A lone tyrosine stands among the many acidic side chains of this site on Streptomyces GrpE, a nucleotide exchange factor. The binder is a 125-residue nanobody, numbered sequentially rather than by an antibody scheme. All structures and binding effects here are computed predictions, not measurements.

Target, possibly a single domain: MLTALLPVLDAVDRACEHEPITPGLKDITSTLETQLATLGMREVGEEGEKFDPTRHEAVTHHLDTTARHLTCTKVLRSGYRLGDRLLRPAYVEVTGPPPADGQPGPERTTGGRQPG

Starting binder: QVQLVESGGGLVQAGGSLRLACIASGRTYIIKSVAWFRQAPGKEREFVAAIRLSGGGTYYGESVKGRFTISRDNAKNTVYLQMNRLKPEDTAVYFCAAILRGTSSIDEPDKYFFWGQGTQVTVSS

Predicted starting complex, target first:
């Protein structure tokens, strides 16, 4: 049930990104945040957050050799959790150090290296 | 639902320092980031600094980088702007503002949901 509403929340996020915050959009967004909190739903994914592969899905990696860990530098699509249960991960761009040399293994799952 | 109140503005001599506070009340748990903007007479509102409340990331406008520091005190629902080495061109009304979604751009004023009334900062030569 609640996952069927996630596309609506995504449409609100697109409106907030591409339009000024009109009084109507402000009211809708504020009401949604309040109702999500009441239901125990929380947004996952925030710019500046440390990357966590159990909650985030990285779709782009920007190199920063001065960083010690991966940071979510852009949230492309919010994730959501209900209590402790992840409903969907956030899609994020990350910035951070290159993968470790000499340690075979993907930044992502090994199965994810297939074409497409 | 969320109220933001600025304090700490005033008159200061060039080279001096001032610390602004942005105190949030109401349903503060919906706030994702807080920013400071400023507006001088006859000019457009300019991004000054922002802080992401969850991850603590900080961002600065080019004209203030190295001189201003944004910080937070989560226990008091307060975000501070420490302004050092002030110049006459820093004279403006300073506003704090809040974003409610993690996907919103932090340096664009029209993406901000809540605004304070502003506090005047005047830097005399």
């Amino acid at each position: 049930m609640l996952t069927a509403l996630l596309p609506v929340l995504d449409a609100v996020d697109r409106a907030c990104e591409h339009e000024p915050i009109t009084p109507g959009l402000k009211d809708i967004t504020s009401t949604l945040e309040t109702q999500l909190a009441t239901l125990g739903m929380r947004e996952v994914g925030e710019e500046g957050e440390k990357f966590d592969p159990t909650r985030h899905e990285a779709v782009t990696h920007h190199l920063d050799t001065t960083a010690r860990h991966l940071t979510c530098t852009k949230v492309l699509r919010s994730g959501y959790r209900l209590g402790d249960r992840l409903l969907r991960p956030a899609y994020v761009e990350v910035t951070g150090p290159p993968p470790a040399d000499g340690q075979p293994g993907p930044e992502r799952t090994t199965g994810g290296r297939q074409p497409g | 639902q969320v109220q933001l109140v600025e304090s700490g503005g005033g008159l200061v001599q060039a080279g001096g320092s001032l610390r602004l506070a942005c105190i949030a009340s109401g349903r503060t748990y919906i706030i994702k980031s807080v920013a400071w903007f400023r507006q001088a007479p006859g000019k457009e509102r300019e991004f000054v600094a922002a802080i992401r409340l969850s991850g603590g990331g900080t961002y600065y406008g080019e004209s203030v980088k190295g001189r201003f520091t944004i910080s937070r005190d989560n226990a008091k629902n307060t975000v501070y702007l420490q302004m050092n080495r002030l110049k006459p061109e820093d004279t403006a009304v300073y506003f704090c503002a809040a974003i409610l979604r993690g996907t919103s751009s932090i340096d664009e004023p029209d993406k901000y949901f809540f605004w304070g009334q502003g506090t005047q900062v005047t830097v005399s030569s």

Each trial edits the template, the best design so far.

## Trial 1: G55L, F113Y

Binder Gly55 in CDR2 grazes target Gly48, while Phe113 in CDR3 rests against target Cys16, Ile21, Lys26 and Thr29. The predicted verdict on these edits is greatly reduced binding. No reliable pose emerges; either larger side chain might crowd the interface.

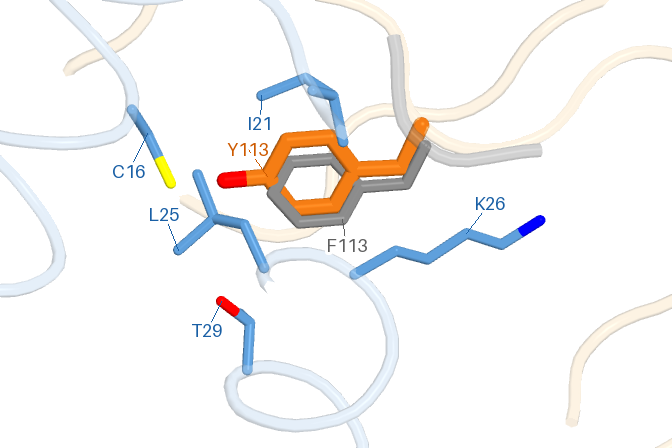
F113Y near target Cys16, Ile21, Lys26 and Thr29, with the old side chain gray, the new orange and the target blue. In every panel, a dashed line is a polar contact in that particular model; some don't hold up in repeat predictions, and the text doesn't count them.

## Trial 2: F114W

Binder Phe114 lies against target Lys26. With F114W, the binder is predicted to grip about the same, so the template stays. The larger ring also reaches target Ser30, but hydrogen bonds gained elsewhere may be offset by lost contacts with target Glu43 and Val75.

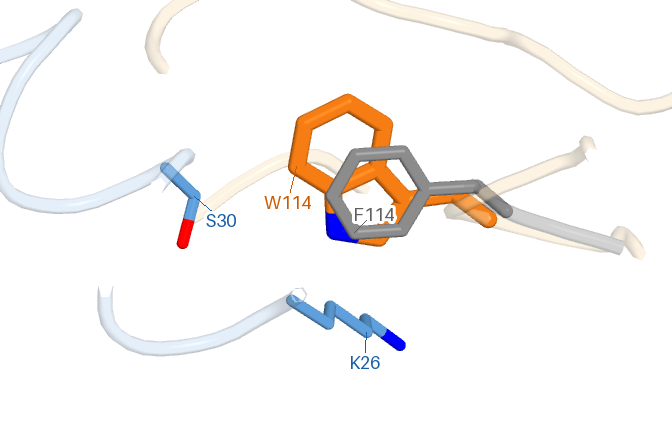
F114W beside target Lys26 and Ser30.

## Trial 3: D110S

Binder Asp110 makes a backbone-to-backbone hydrogen bond with target Ile21. D110S, compared with the template, produces roughly equivalent predicted binding and is not kept. Serine preserves the bond and touches target Pro20, suggesting that the carboxylate contributes little.

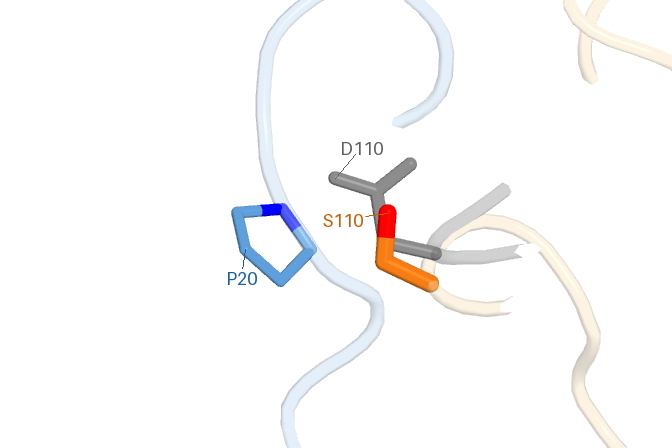
D110S beside target Pro20.

## Trial 4: D110N, K111R

Binder Asp110 bonds to target Ile21, and its neighbour Lys111 leans on target Cys16 and Glu17. Modelled in complex, this variant seems no different as a binder, and the template stands. Arg111 bonds to the target backbone at Cys16, Glu17 and Glu19, while Asn110 loses the Ile21 bond. Gain and loss may cancel.

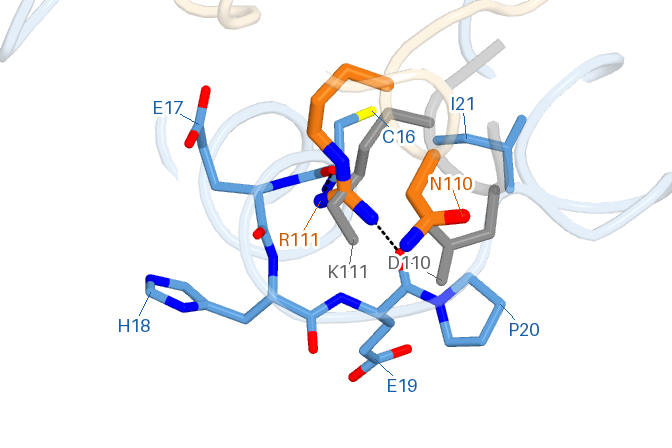
K111R and D110N along target Cys16 through Ile21.

## Trial 5: I30K, R101Y

Binder Ile30 in CDR1 touches target Glu33. Arg101 in CDR3 forms salt bridges with target Asp13, Glu33 and Glu43 and a hydrogen bond with the site's tyrosine, Tyr80. Computed against the template, the outcome is strongly negative for binding. No dependable pose remains. Removing a cation from among three carboxylates is a likely cause, though I30K may contribute.

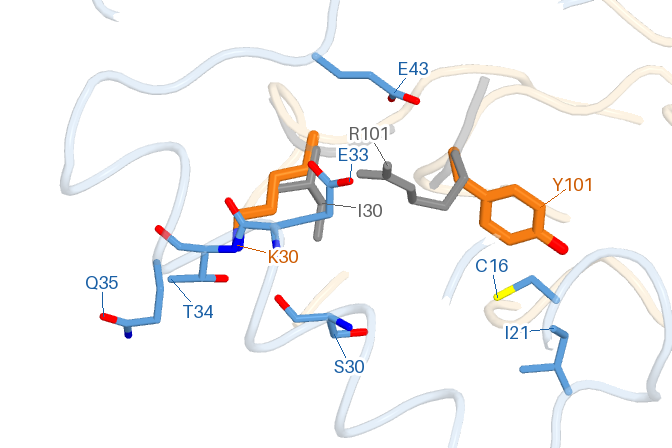
R101Y and I30K, laid onto the earlier design's pose, near target Ser30, Glu33 and Glu43.

## Trial 6: L100I, R101G

Binder Leu100 sits against target Ser30, next to the salt bridges of binder Arg101. The computed verdict on this pair is sharply reduced binding. The complex cannot be modelled with confidence. Glycine offers neither charge nor reach, and branching near the backbone in isoleucine might also disturb the loop.

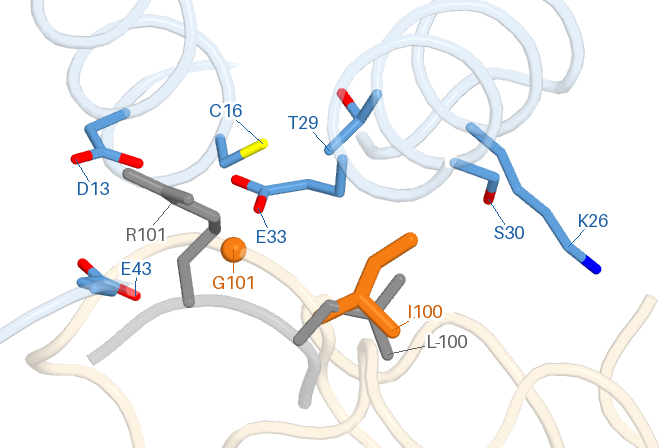
R101G and L100I near target Asp13, Ser30, Glu33 and Glu43.

## Trial 7: K111H, F113R

Binder Lys111 touches target Cys16 and Glu17; binder Phe113 covers the patch around target Ile21. With these edits, the binder is expected to grip far worse. Its placement becomes uncertain. Arginine probably suits a partly nonpolar patch beside target Lys26 poorly, although its effect is not isolated.

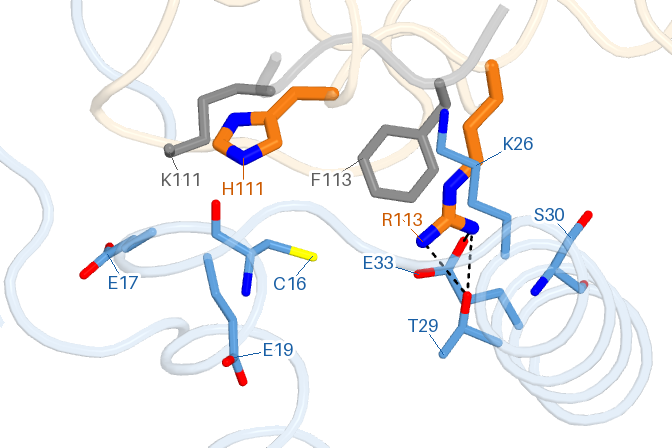
F113R and K111H near target Cys16, Glu17, Lys26 and Thr29.

## Trial 8: Y59N, T103N

Binder Tyr59 in CDR2 skims target Glu47 and Gly48, and Thr103 in CDR3 rests on target Val75. Compared with the template, the pair produces tighter predicted binding, and both edits are carried forward. Asn59 has no steady target contact, and Asn103 only brushes target Glu17, Glu47 and Val75. The contacts do not explain the gain.

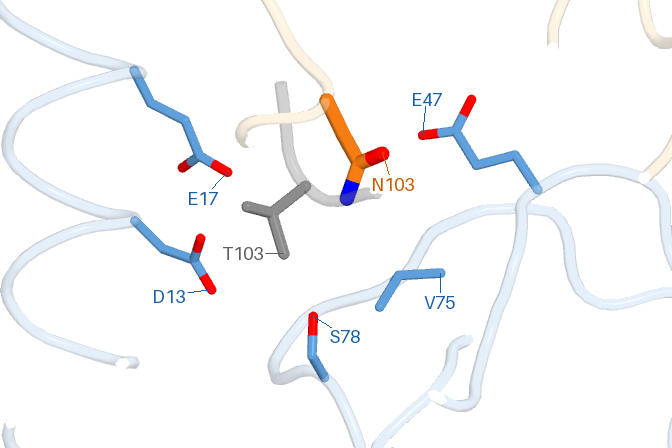
T103N among target Glu17, Glu47, Val75 and Ser78.

## Trial 9: G55P, L100Q

In the new template, the Gly55 backbone bonds to target Glu46, and Leu100 still meets target Ser30. The modelled variant is seemingly a much weaker binder. It finds no convincing pose. Proline restricts the backbone and lacks an amide hydrogen, while glutamine makes a packing residue polar; either could be responsible.

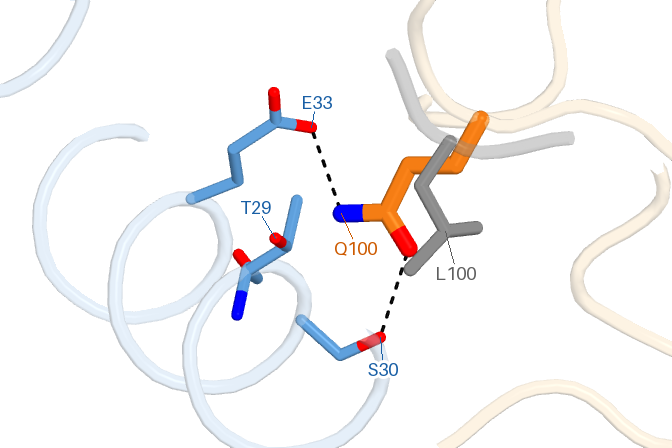
L100Q near target Thr29, Ser30 and Glu33.

## Trial 10: R52Y

Binder Arg52 in CDR2 touches target Glu46 and forms a salt bridge with Glu47 in the same target loop. Computed against the template, R52Y is strongly positive for binding and is retained. Tyrosine lies against both glutamates. A ring covering their aliphatic portions may be worth more than a flexible ion pair competing with water.

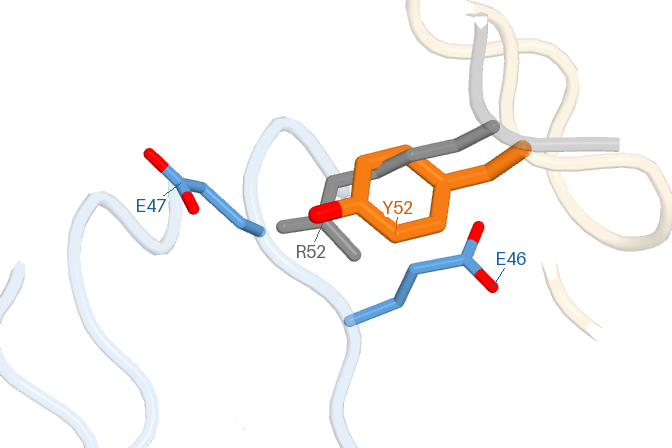
R52Y beside target Glu46 and Glu47.

## Trial 11: Y52L, R101M

Binder Tyr52 covers those glutamates, while binder Arg101 now engages target Asp13, Thr29, Glu33 and Tyr80. The predicted verdict is much reduced binding. No trustworthy pose is found. Methionine is long but uncharged, and leucine gives up the ring just gained, so both edits plausibly cost something.

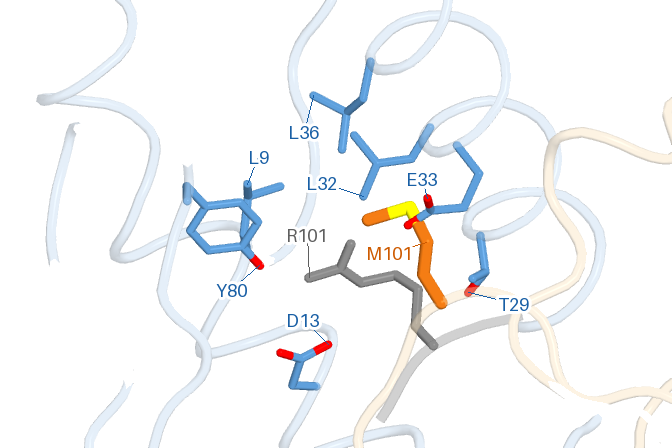
R101M, laid onto the earlier design's pose, near target Asp13, Glu33 and Tyr80.

## Trial 12: I30L, R101Y

Binder Ile30 contacts target Ser30 and Glu33; binder Arg101 bridges target Asp13 and Glu33. With this pair, the modelled binder grips far worse. Its pose is unresolved. R101Y now fares badly even with a conservative partner edit, strengthening the inference that the charge matters.

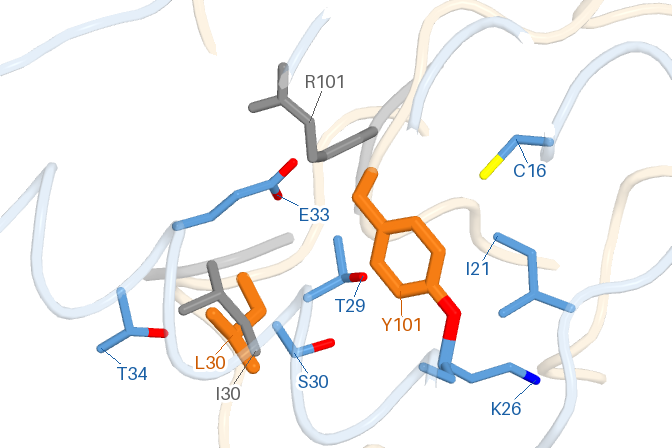
R101Y and I30L near target Thr29, Ser30, Glu33 and Thr34.

## Trial 13: R27E, G102K

Binder Arg27 in CDR1 rests on target Thr34, and Gly102 in CDR3 lightly touches target Asp13 and Glu17. Compared with the template, these edits produce looser predicted binding. Glu27 adds a hydrogen bond to target Thr34, and Lys102 one to the backbone of target Val75. However, binder Asn103 loses its template contacts with Val75 and target Ser78, perhaps displaced by the lysine. Reversing a charge near an acidic surface may also hurt.

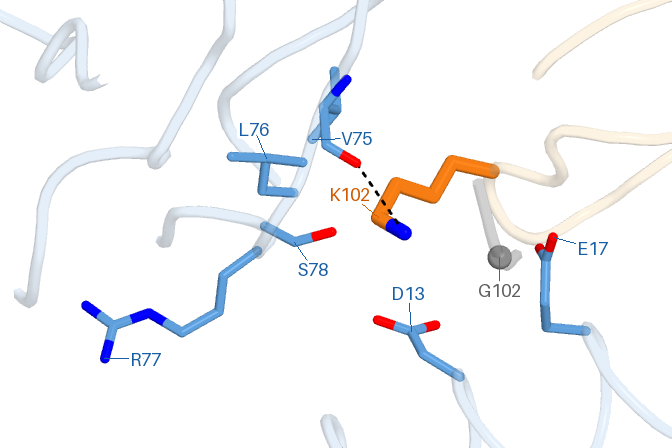
G102K near target Asp13, Glu17, Val75 and Ser78.

## Trial 14: Y112Q

Binder Tyr112 in CDR3 has only glancing contact with target Ile21. Modelled with the target, the Y112Q variant appears a far weaker binder. No pose is well defined. So slight a contact does not explain the loss; the ring may instead support the shape of CDR3.

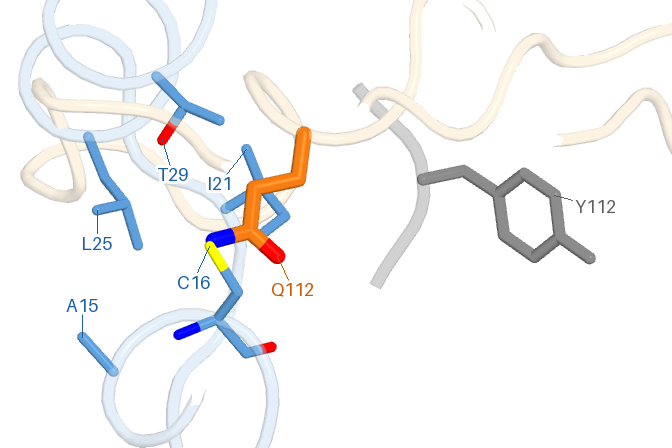
Y112Q, laid onto the earlier design's pose, near target Cys16, Ile21 and Leu25.

## Trial 15: R101K, F113H

Binder Arg101 engages target Asp13, Thr29, Glu33 and Tyr80, while binder Phe113 covers target Cys16, Ile21, Lys26 and Thr29. Computed against the template, the outcome is positive for binding, and both edits are kept. Lys101 preserves the salt bridges and the Tyr80 bond, and also reaches target Leu9 and Val12. His113 covers the same patch as phenylalanine, and the binder's Gly102 backbone gains a bond to Asp13. The slimmer cation may fit more snugly, but the credit belongs to the pair.

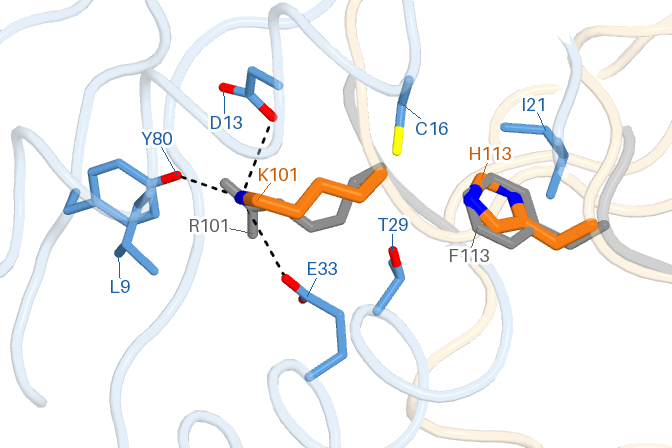
R101K and F113H among target Leu9, Asp13, Cys16, Ile21, Glu33 and Tyr80.

## The design and its site

The best design carries R52Y, Y59N, R101K, T103N and F113H. It is predicted to bind far better than the starting binder, with a confidently modelled interface.

Final binder: QVQLVESGGGLVQAGGSLRLACIASGRTYIIKSVAWFRQAPGKEREFVAAIYLSGGGTNYGESVKGRFTISRDNAKNTVYLQMNRLKPEDTAVYFCAAILKGNSSIDEPDKYHFWGQGTQVTVSS

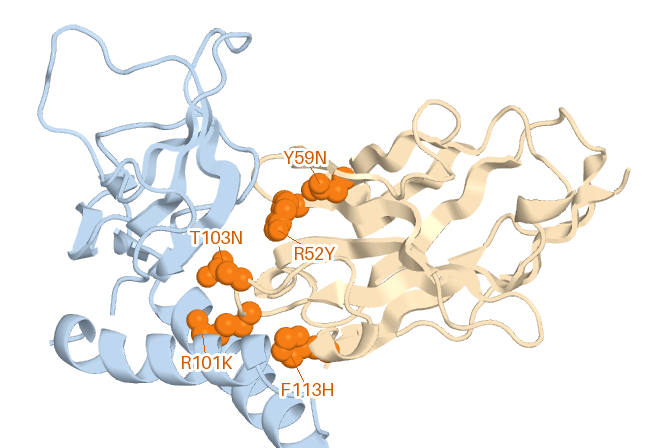
The final complex, with the target pale blue, the binder pale orange and the changed side chains as orange spheres.

The predictions favor an interface carried largely by CDR3. Binder position 101 appears to need a long cation between target Asp13 and Glu33, within reach of Tyr80. Position 113 suits a compact ring, phenylalanine or histidine, over target Cys16 and Ile21. In CDR2, tyrosine at 52 is favored over arginine despite its acidic partners. Asparagines at binder positions 59 and 103 help as a pair, tyrosine at 112 is worth preserving, and 110, 111 and 114 tolerate modest changes.

The predictions disfavor designs with a neutral residue at binder position 101, tyrosine or arginine at 113, replacements for Gly55 or Leu100, or R27E with G102K, though each warning rests on paired edits. Extra hydrogen bonds alone do not ensure better predicted binding.